Editing a nanobody against an acyl carrier protein

The target is an acyl carrier protein from Streptomycetaceae, one of a family of small proteins that shuttle intermediates between biosynthetic enzymes.

Target sequence: MNDITSEITGFLSAALRRQVEPDDDYFAQGLADSLFALELVTFVESRFALTVQVEDLDLDSFRTANRITEFVRSKTGATESGEAHGEGS

Starting nanobody: QWQLVESGGGLVQAGGSLRLSCTASGFTVSNNVVGWYRQTAGNEREWVAFILRSGGASYADSVKGRFTISRDNAKNTVYLQMNSLKPEDTAVYYCATARNWGYGEVSWGQGTPVTVSS

Predicted starting complex, target first:
């Protein structure tokens, strides 16, 4: 689990008030609703300085912390964004 | 302080149209995801639409093709254009946004009631 994924699971666990593992599909489990989707998109855009497009909201990109991590890497162009310029984690 | 004020609600005949406004202060609508929700008596709030920072819009299935969310950045206002209204669209409509810094911190307006008569 990388630093991006750890940060996302931390947010998810706090927001949903339960432990969320990187592959947990919290929408399929009924833990998340449309108000949570608003909060989640806001967090991802703000924390990673990116813009979510409507095509990104097909639920597959935001279903798990691992999927959000892949989305963040694809939008930021980083192989591991925390390590892009000589410092990792 | 982040504030949202809804307006534009009222009584309209089925098949008619209405435009709701959500004017923000304390933040800019272009820098935040803003959503519309609605609530009928005795029920939980139902998501209607939201507009992303990109300007892209997403809609609940029950309103797709009839409602359009948009914004006017100069007026710091988000709109919900409601067409082909049905009696089941009767509700109090609320706009909402989440703060960039806080887990679960959502700002709501006071709501604007919409009644669609048959």
């Amino acid at each position: 689990m990388n630093d991006i994924t750890s940060e996302i699971t931390g947010f998810l666990s706090a927001a949903l008030r339960r432990q969320v593992e990187p592959d947990d599909d919290y929408f399929a489990q009924g833990l998340a609703d449309s108000l949570f989707a608003l909060e989640l998109v806001t967090f991802v855009e703000s924390r990673f300085a990116l813009t979510v497009q409507v095509e990104d909201l097909d639920l597959d990109s935001f279903r798990t912390a691992n999927r959000i991590t892949e989305f963040v890497r694809s939008k930021t162009g980083a192989t591991e964004s925390g390590e892009a310029h000589g410092e990792g984690s | 302080q982040w504030q949202l004020v809804e307006s534009g609600g009222g009584l309209v005949q089925a098949g008619g149209s209405l435009r709701l406004s959500c004017t923000a202060s304390g933040f800019t609508v272009s820098n935040n995801v803003v959503g519309w929700y609605r609530q009928t008596a005795g029920n939980e709030r139902e998501w209607v639409a939201f507009i992303l920072r990109s300007g892209g819009a997403s809609y609940a299935d029950s309103v797709k093709g009839r409602f359009t969310i948009s914004r006017d950045n100069a007026k710091n206002t988000v709109y919900l254009q409601m067409n082909s209204l049905k009696p089941e669209d009767t509700a109090v409509y609320y706009c909402a946004t989440a703060r960039n810094w806080g887990y679960g911190e959502v700002s709501w307006g006071q709501g604007t009631p919409v009644t669609v008569s048959s």

Residues are numbered sequentially along each chain, not by an antibody scheme. The target's site is mostly helical, mixing hydrophobic Phe11, Leu35, Leu38, Phe43, Val54 and Leu57 with acidic Glu39, Glu45 and Asp58, and includes a loop from Leu50 to Gln53.

The starting nanobody, which is the current lead at the outset, meets this site with its framework and all three binding loops, CDR1 to CDR3. All structures and binding effects here are computed, and none has been tested experimentally.

The first mutant, L52Q/R99I, is predicted to diminish binding. In the lead, CDR2's Leu52 rests against target Gln53, Val54 and Leu57, while CDR3's Arg99 only grazes target Thr42. The mutant cannot be placed reliably. Polar glutamine may suit that largely hydrophobic patch poorly, though either edit could be responsible.

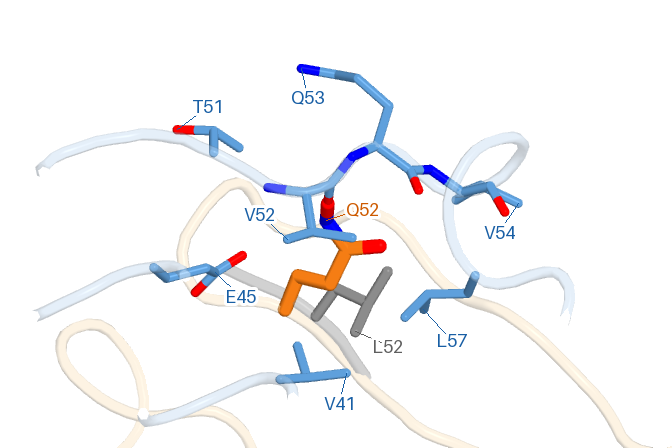
L52Q near target Gln53, Val54 and Leu57, with the old side chain gray, the new one orange and target residues blue. Throughout, dashed lines are the polar contacts of just the one model drawn; the discussion ignores those that don't recur across predictions.

A98V leaves predicted binding about the same. Like alanine, valine at this CDR3 position sits against target Leu38, Glu39 and Thr42. Binder Trp101 picks up a contact with target Phe43, but the edit is not kept.

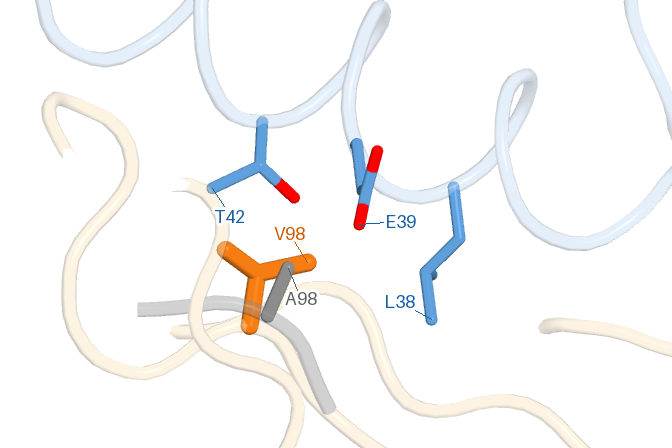
A98V beside target Leu38, Glu39 and Thr42.

With V34P, the modelled interface deteriorates. CDR1's Val34 hardly reaches target Leu38, and the mutant has no dependable pose, so contacts explain little. Proline may distort the local backbone.

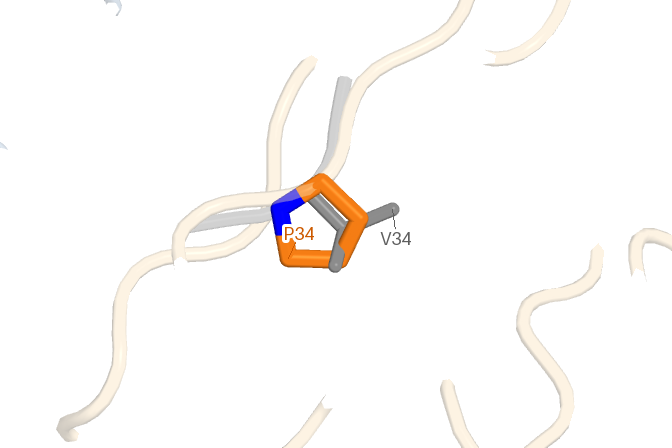
V34P, with no target residue close enough to draw.

R53N/S54L is expected to reduce affinity. CDR2's Arg53 forms a salt bridge with target Glu45 and a hydrogen bond to the backbone of target Leu50, while neighbouring Ser54 hydrogen-bonds to target Gln53. The new contacts are uncertain, but asparagine lacks arginine's charge and reach, and leucine has no hydroxyl.

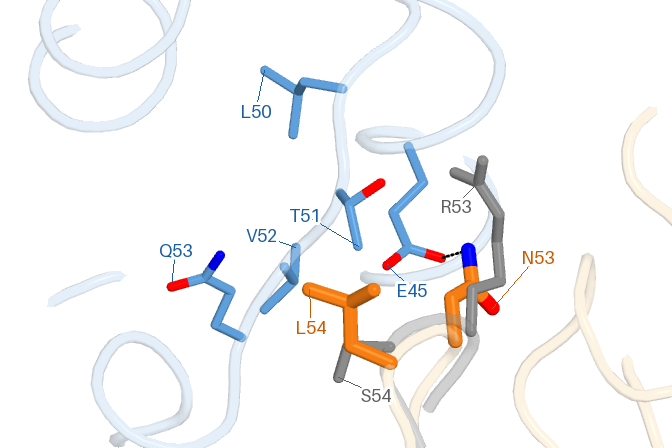
R53N/S54L near target Glu45, Leu50 and Gln53.

For V33W/L52V, predicted binding is weaker. CDR1's Val33 lies against target Leu38 in the lead, and no convincing arrangement emerges for the mutant. Tryptophan might crowd that spot, or the shorter Val52 might fall short of target Val54 and Leu57.

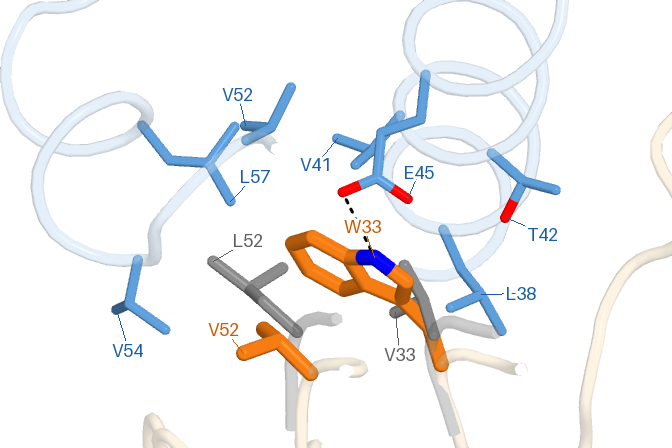
V33W/L52V near target Leu38, Val54 and Leu57.

R53K/V106M is predicted to diminish binding. Lysine keeps the charge facing target Glu45 but lacks arginine's broad hydrogen-bonding head. In CDR3, flexible methionine replaces a compact valine that touches target Leu35 and Glu39. With the pose unresolved, either could be the cause.

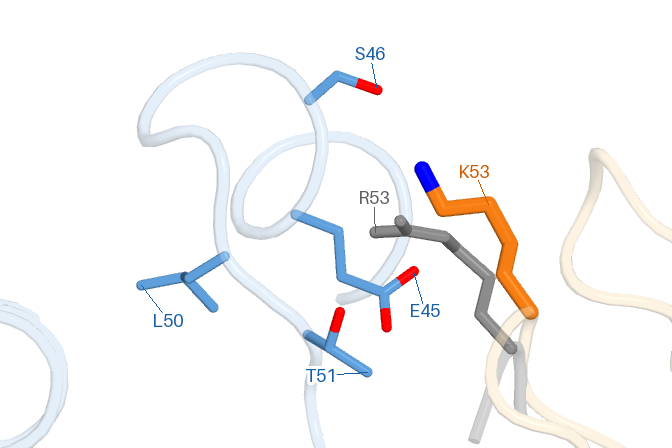
R53K near target Glu45 and Leu50.

V33L/A96F is expected to reduce affinity. Binder Val33 contacts target Leu38, which CDR3's Ala96 just brushes. Enlarging both may overfill the space, although the model is too uncertain to show it.

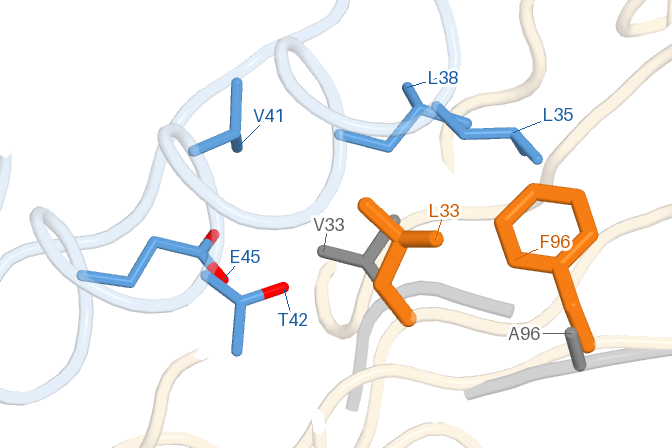
V33L/A96F near target Leu35, Leu38 and Thr42.

S58K/A98V is predicted to boost binding and becomes the current lead. CDR2's Ser58 scarcely reaches target Leu57, whereas the long lysine lies against both Val54 and Leu57. Binder Val98 keeps alanine's partners, and Trp101 gains contacts with target Phe43 and Ser46. Since A98V alone makes little difference, the lysine probably drives the gain, by itself or together with valine.

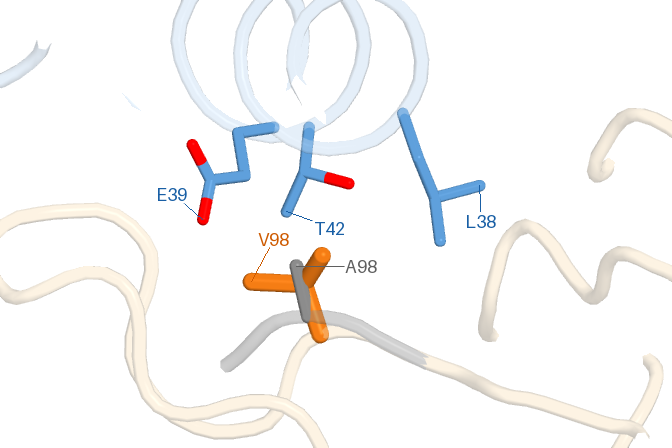
The A98V edit of S58K/A98V, beside target Leu38, Glu39 and Thr42.

With L52F/S54Y, predicted binding is much weaker. Two aromatic rings replace smaller CDR2 side chains that meet target Gln53, Val54 and Leu57. Crowding is plausible, but there is no trustworthy pose to confirm it.

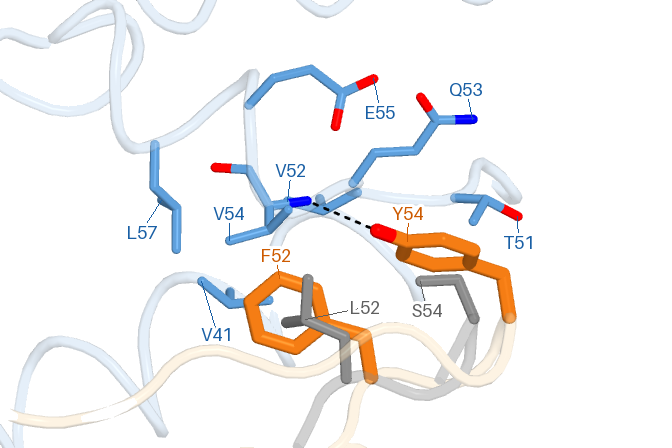
L52F/S54Y near target Gln53, Val54 and Leu57.

With W101P, the modelled interface improves, and the edit is carried forward. Tryptophan at this CDR3 position touches target Thr42, Phe43 and Ser46, while proline keeps Thr42 and Phe43. Contacts alone do not explain the gain. Proline's ring may hold the loop in a shape that suits the target helix.

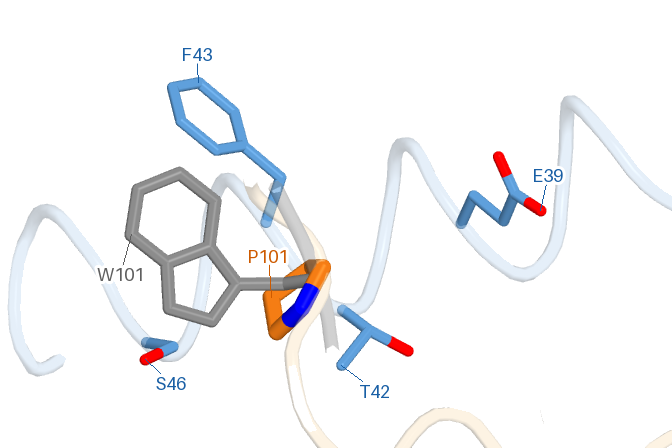
W101P beside target Thr42, Phe43 and Ser46.

F50V/A96I is expected to enhance affinity and becomes the current lead. CDR2's Phe50 leans on target Leu57, but valine meets Leu38 instead, and binder Ile96 turns alanine's glancing contact with that leucine into real packing. The two branched side chains may fit around it better as a pair.

The interface also shifts elsewhere. Framework Tyr37 gives up its packing and backbone hydrogen bond at target Ser34, bonding instead to that serine's side chain and the Leu35 backbone. Binder Pro101 reaches target Phe11, and binder Ser54 loses its bond to target Gln53.

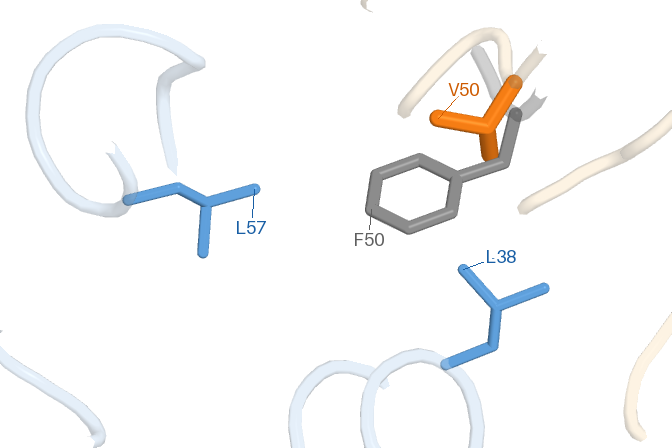
F50V near target Leu38 and Leu57.

Y103W is predicted to diminish binding. CDR3's Tyr103 now only skims target Glu39, and tryptophan finds no lasting contact. Binder Ser54 and Val106 regain contacts with target Gln53 and Glu39 respectively, so the contacts offer no clear reason for the decline.

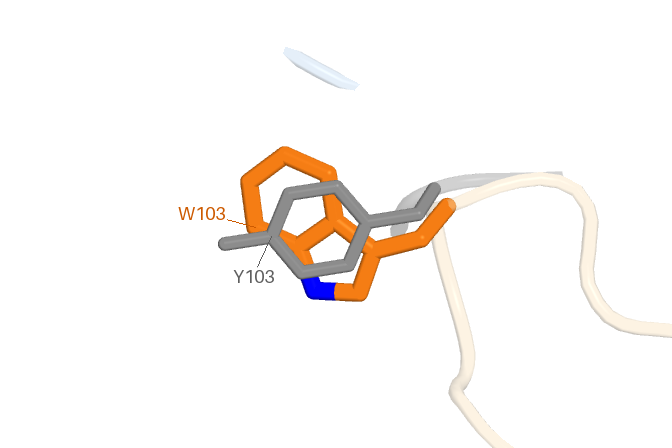
Y103W, with no target residue near enough to show.

For R53L/V98H, the modelled interface deteriorates sharply. Binder Leu53 still touches target Glu45 but loses the salt bridge and the bond to the target's Leu50 backbone. Binder His98 keeps valine's partners, while Val50 leaves target Leu38 and Tyr37 returns to its earlier arrangement. Losing arginine's polar bonds probably matters, and the bulkier histidine may add to the cost.

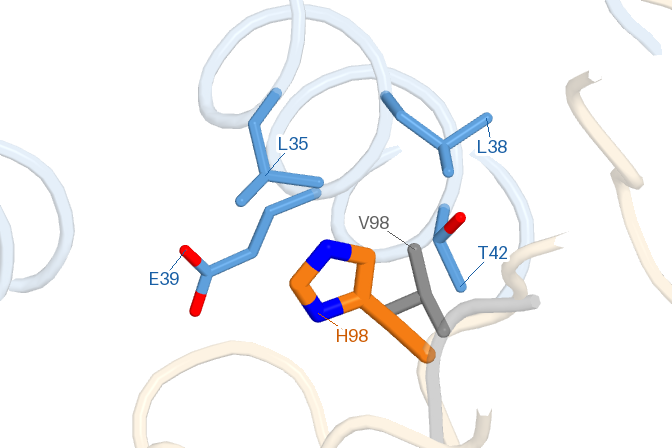
V98H beside target Leu35, Leu38, Glu39 and Thr42.

V50F/R53S is expected to reduce affinity. Binder Phe50 reaches both Leu38 and Leu57 on the target. Binder Ser53 hydrogen-bonds to target Glu45, but the salt bridge and backbone bond are gone. The wider packing apparently does not make up for them.

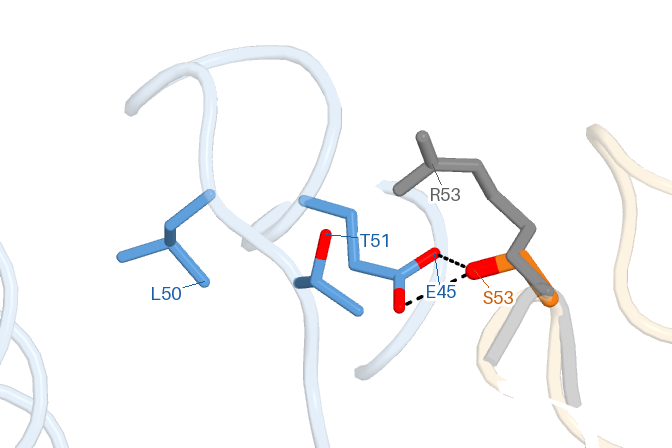
R53S near target Glu45, Leu50 and Thr51.

With V50I/Y103K, predicted binding is much weaker. Isoleucine still meets target Leu38, while lysine loses tyrosine's faint touch on target Glu39. Binder Tyr37 and Ser54 recover earlier contacts with target Ser34 and Gln53. These modest changes do not account for so large a drop.

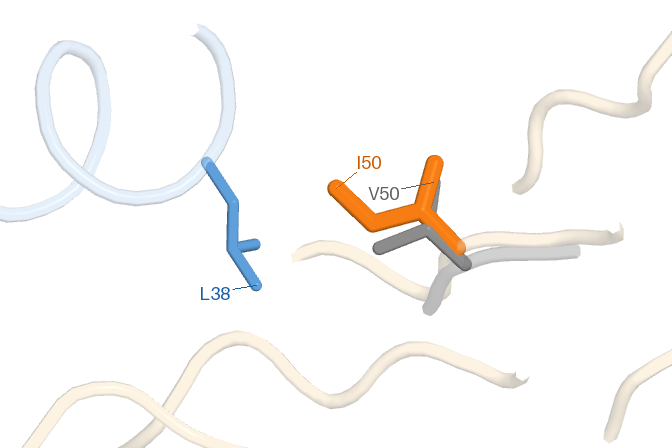
V50I beside target Leu38.

V33A/Y103P is predicted to diminish binding. Binder Val33 now merely brushes target Leu38 and Thr42, and alanine brushes only Leu38. Binder Pro103 gains packing against target Phe11 and Ala15. However, the binder loses Arg53's salt bridge, Val50's contact with target Leu38 and Tyr37's bond to the target's Ser34 side chain, which may outweigh the gain.

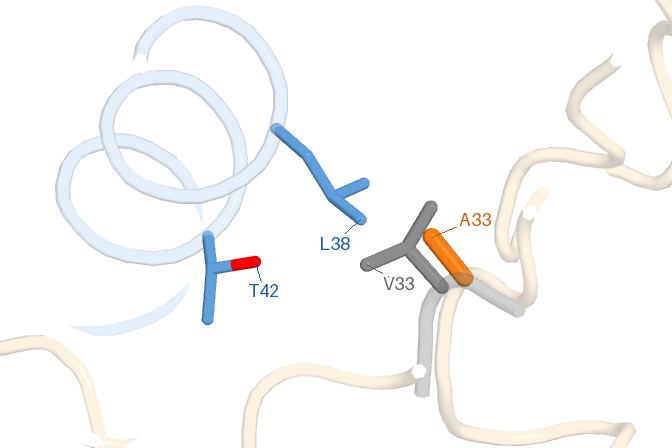
V33A near target Leu38 and Thr42.

For V50E/Y103K, the modelled interface deteriorates. Glutamate keeps valine's contact with target Leu38, and lysine, replacing a tyrosine that grazes target Glu39, has no steady partner. A charge against leucine is probably unfavorable, yet isoleucine fares worse alongside the same Y103K, so polarity cannot be the whole story.

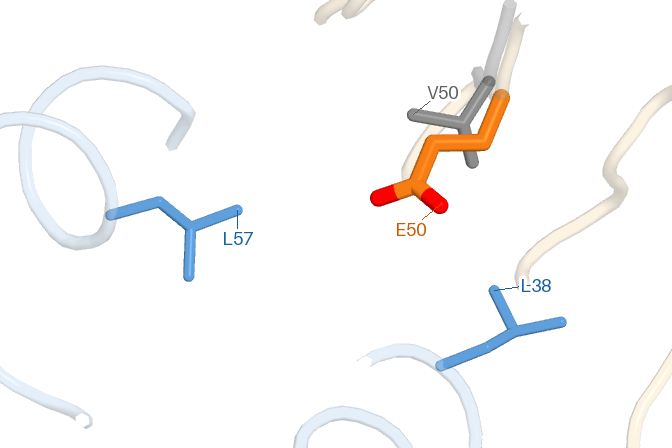
V50E near target Leu38 and Leu57.

The best design overall carries F50V/S58K/A96I/A98V/W101P. Its predicted binding is much stronger than the starting nanobody's, and its interface is modelled with confidence.

Final sequence: QWQLVESGGGLVQAGGSLRLSCTASGFTVSNNVVGWYRQTAGNEREWVAVILRSGGAKYADSVKGRFTISRDNAKNTVYLQMNSLKPEDTAVYYCITVRNPGYGEVSWGQGTPVTVSS

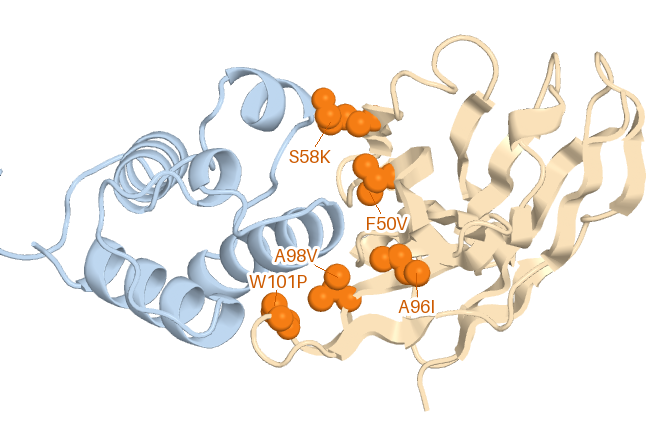
The final complex, with the target pale blue, the binder pale orange and side chains that differ from the start as orange spheres.

Against this target, the predictions favor branched hydrophobic side chains around its Leu38, supplied by binder Val50, Ile96 and Val98. In CDR3, they favor a compact, rigid Pro101 against target Phe11, Glu39, Thr42 and Phe43, with the binder's Gly102 backbone bonding to Glu39. Binder Tyr37, Trp47 and Val106 cover target Ser34 and Leu35.

In CDR2, they favor an aliphatic Leu52 against target Val54 and Leu57, along with long, positive side chains. Binder Arg53 engages target Glu45 and the Leu50 backbone, while binder Lys58 combines packing with a salt bridge to target Asp58.

The predictions argue against proline at binder position 34 and tryptophan at 103. Every mutant replacing binder Val33, Leu52, Arg53 or Ser54 also has weaker predicted binding, although those edits all come in pairs, leaving their individual costs uncertain.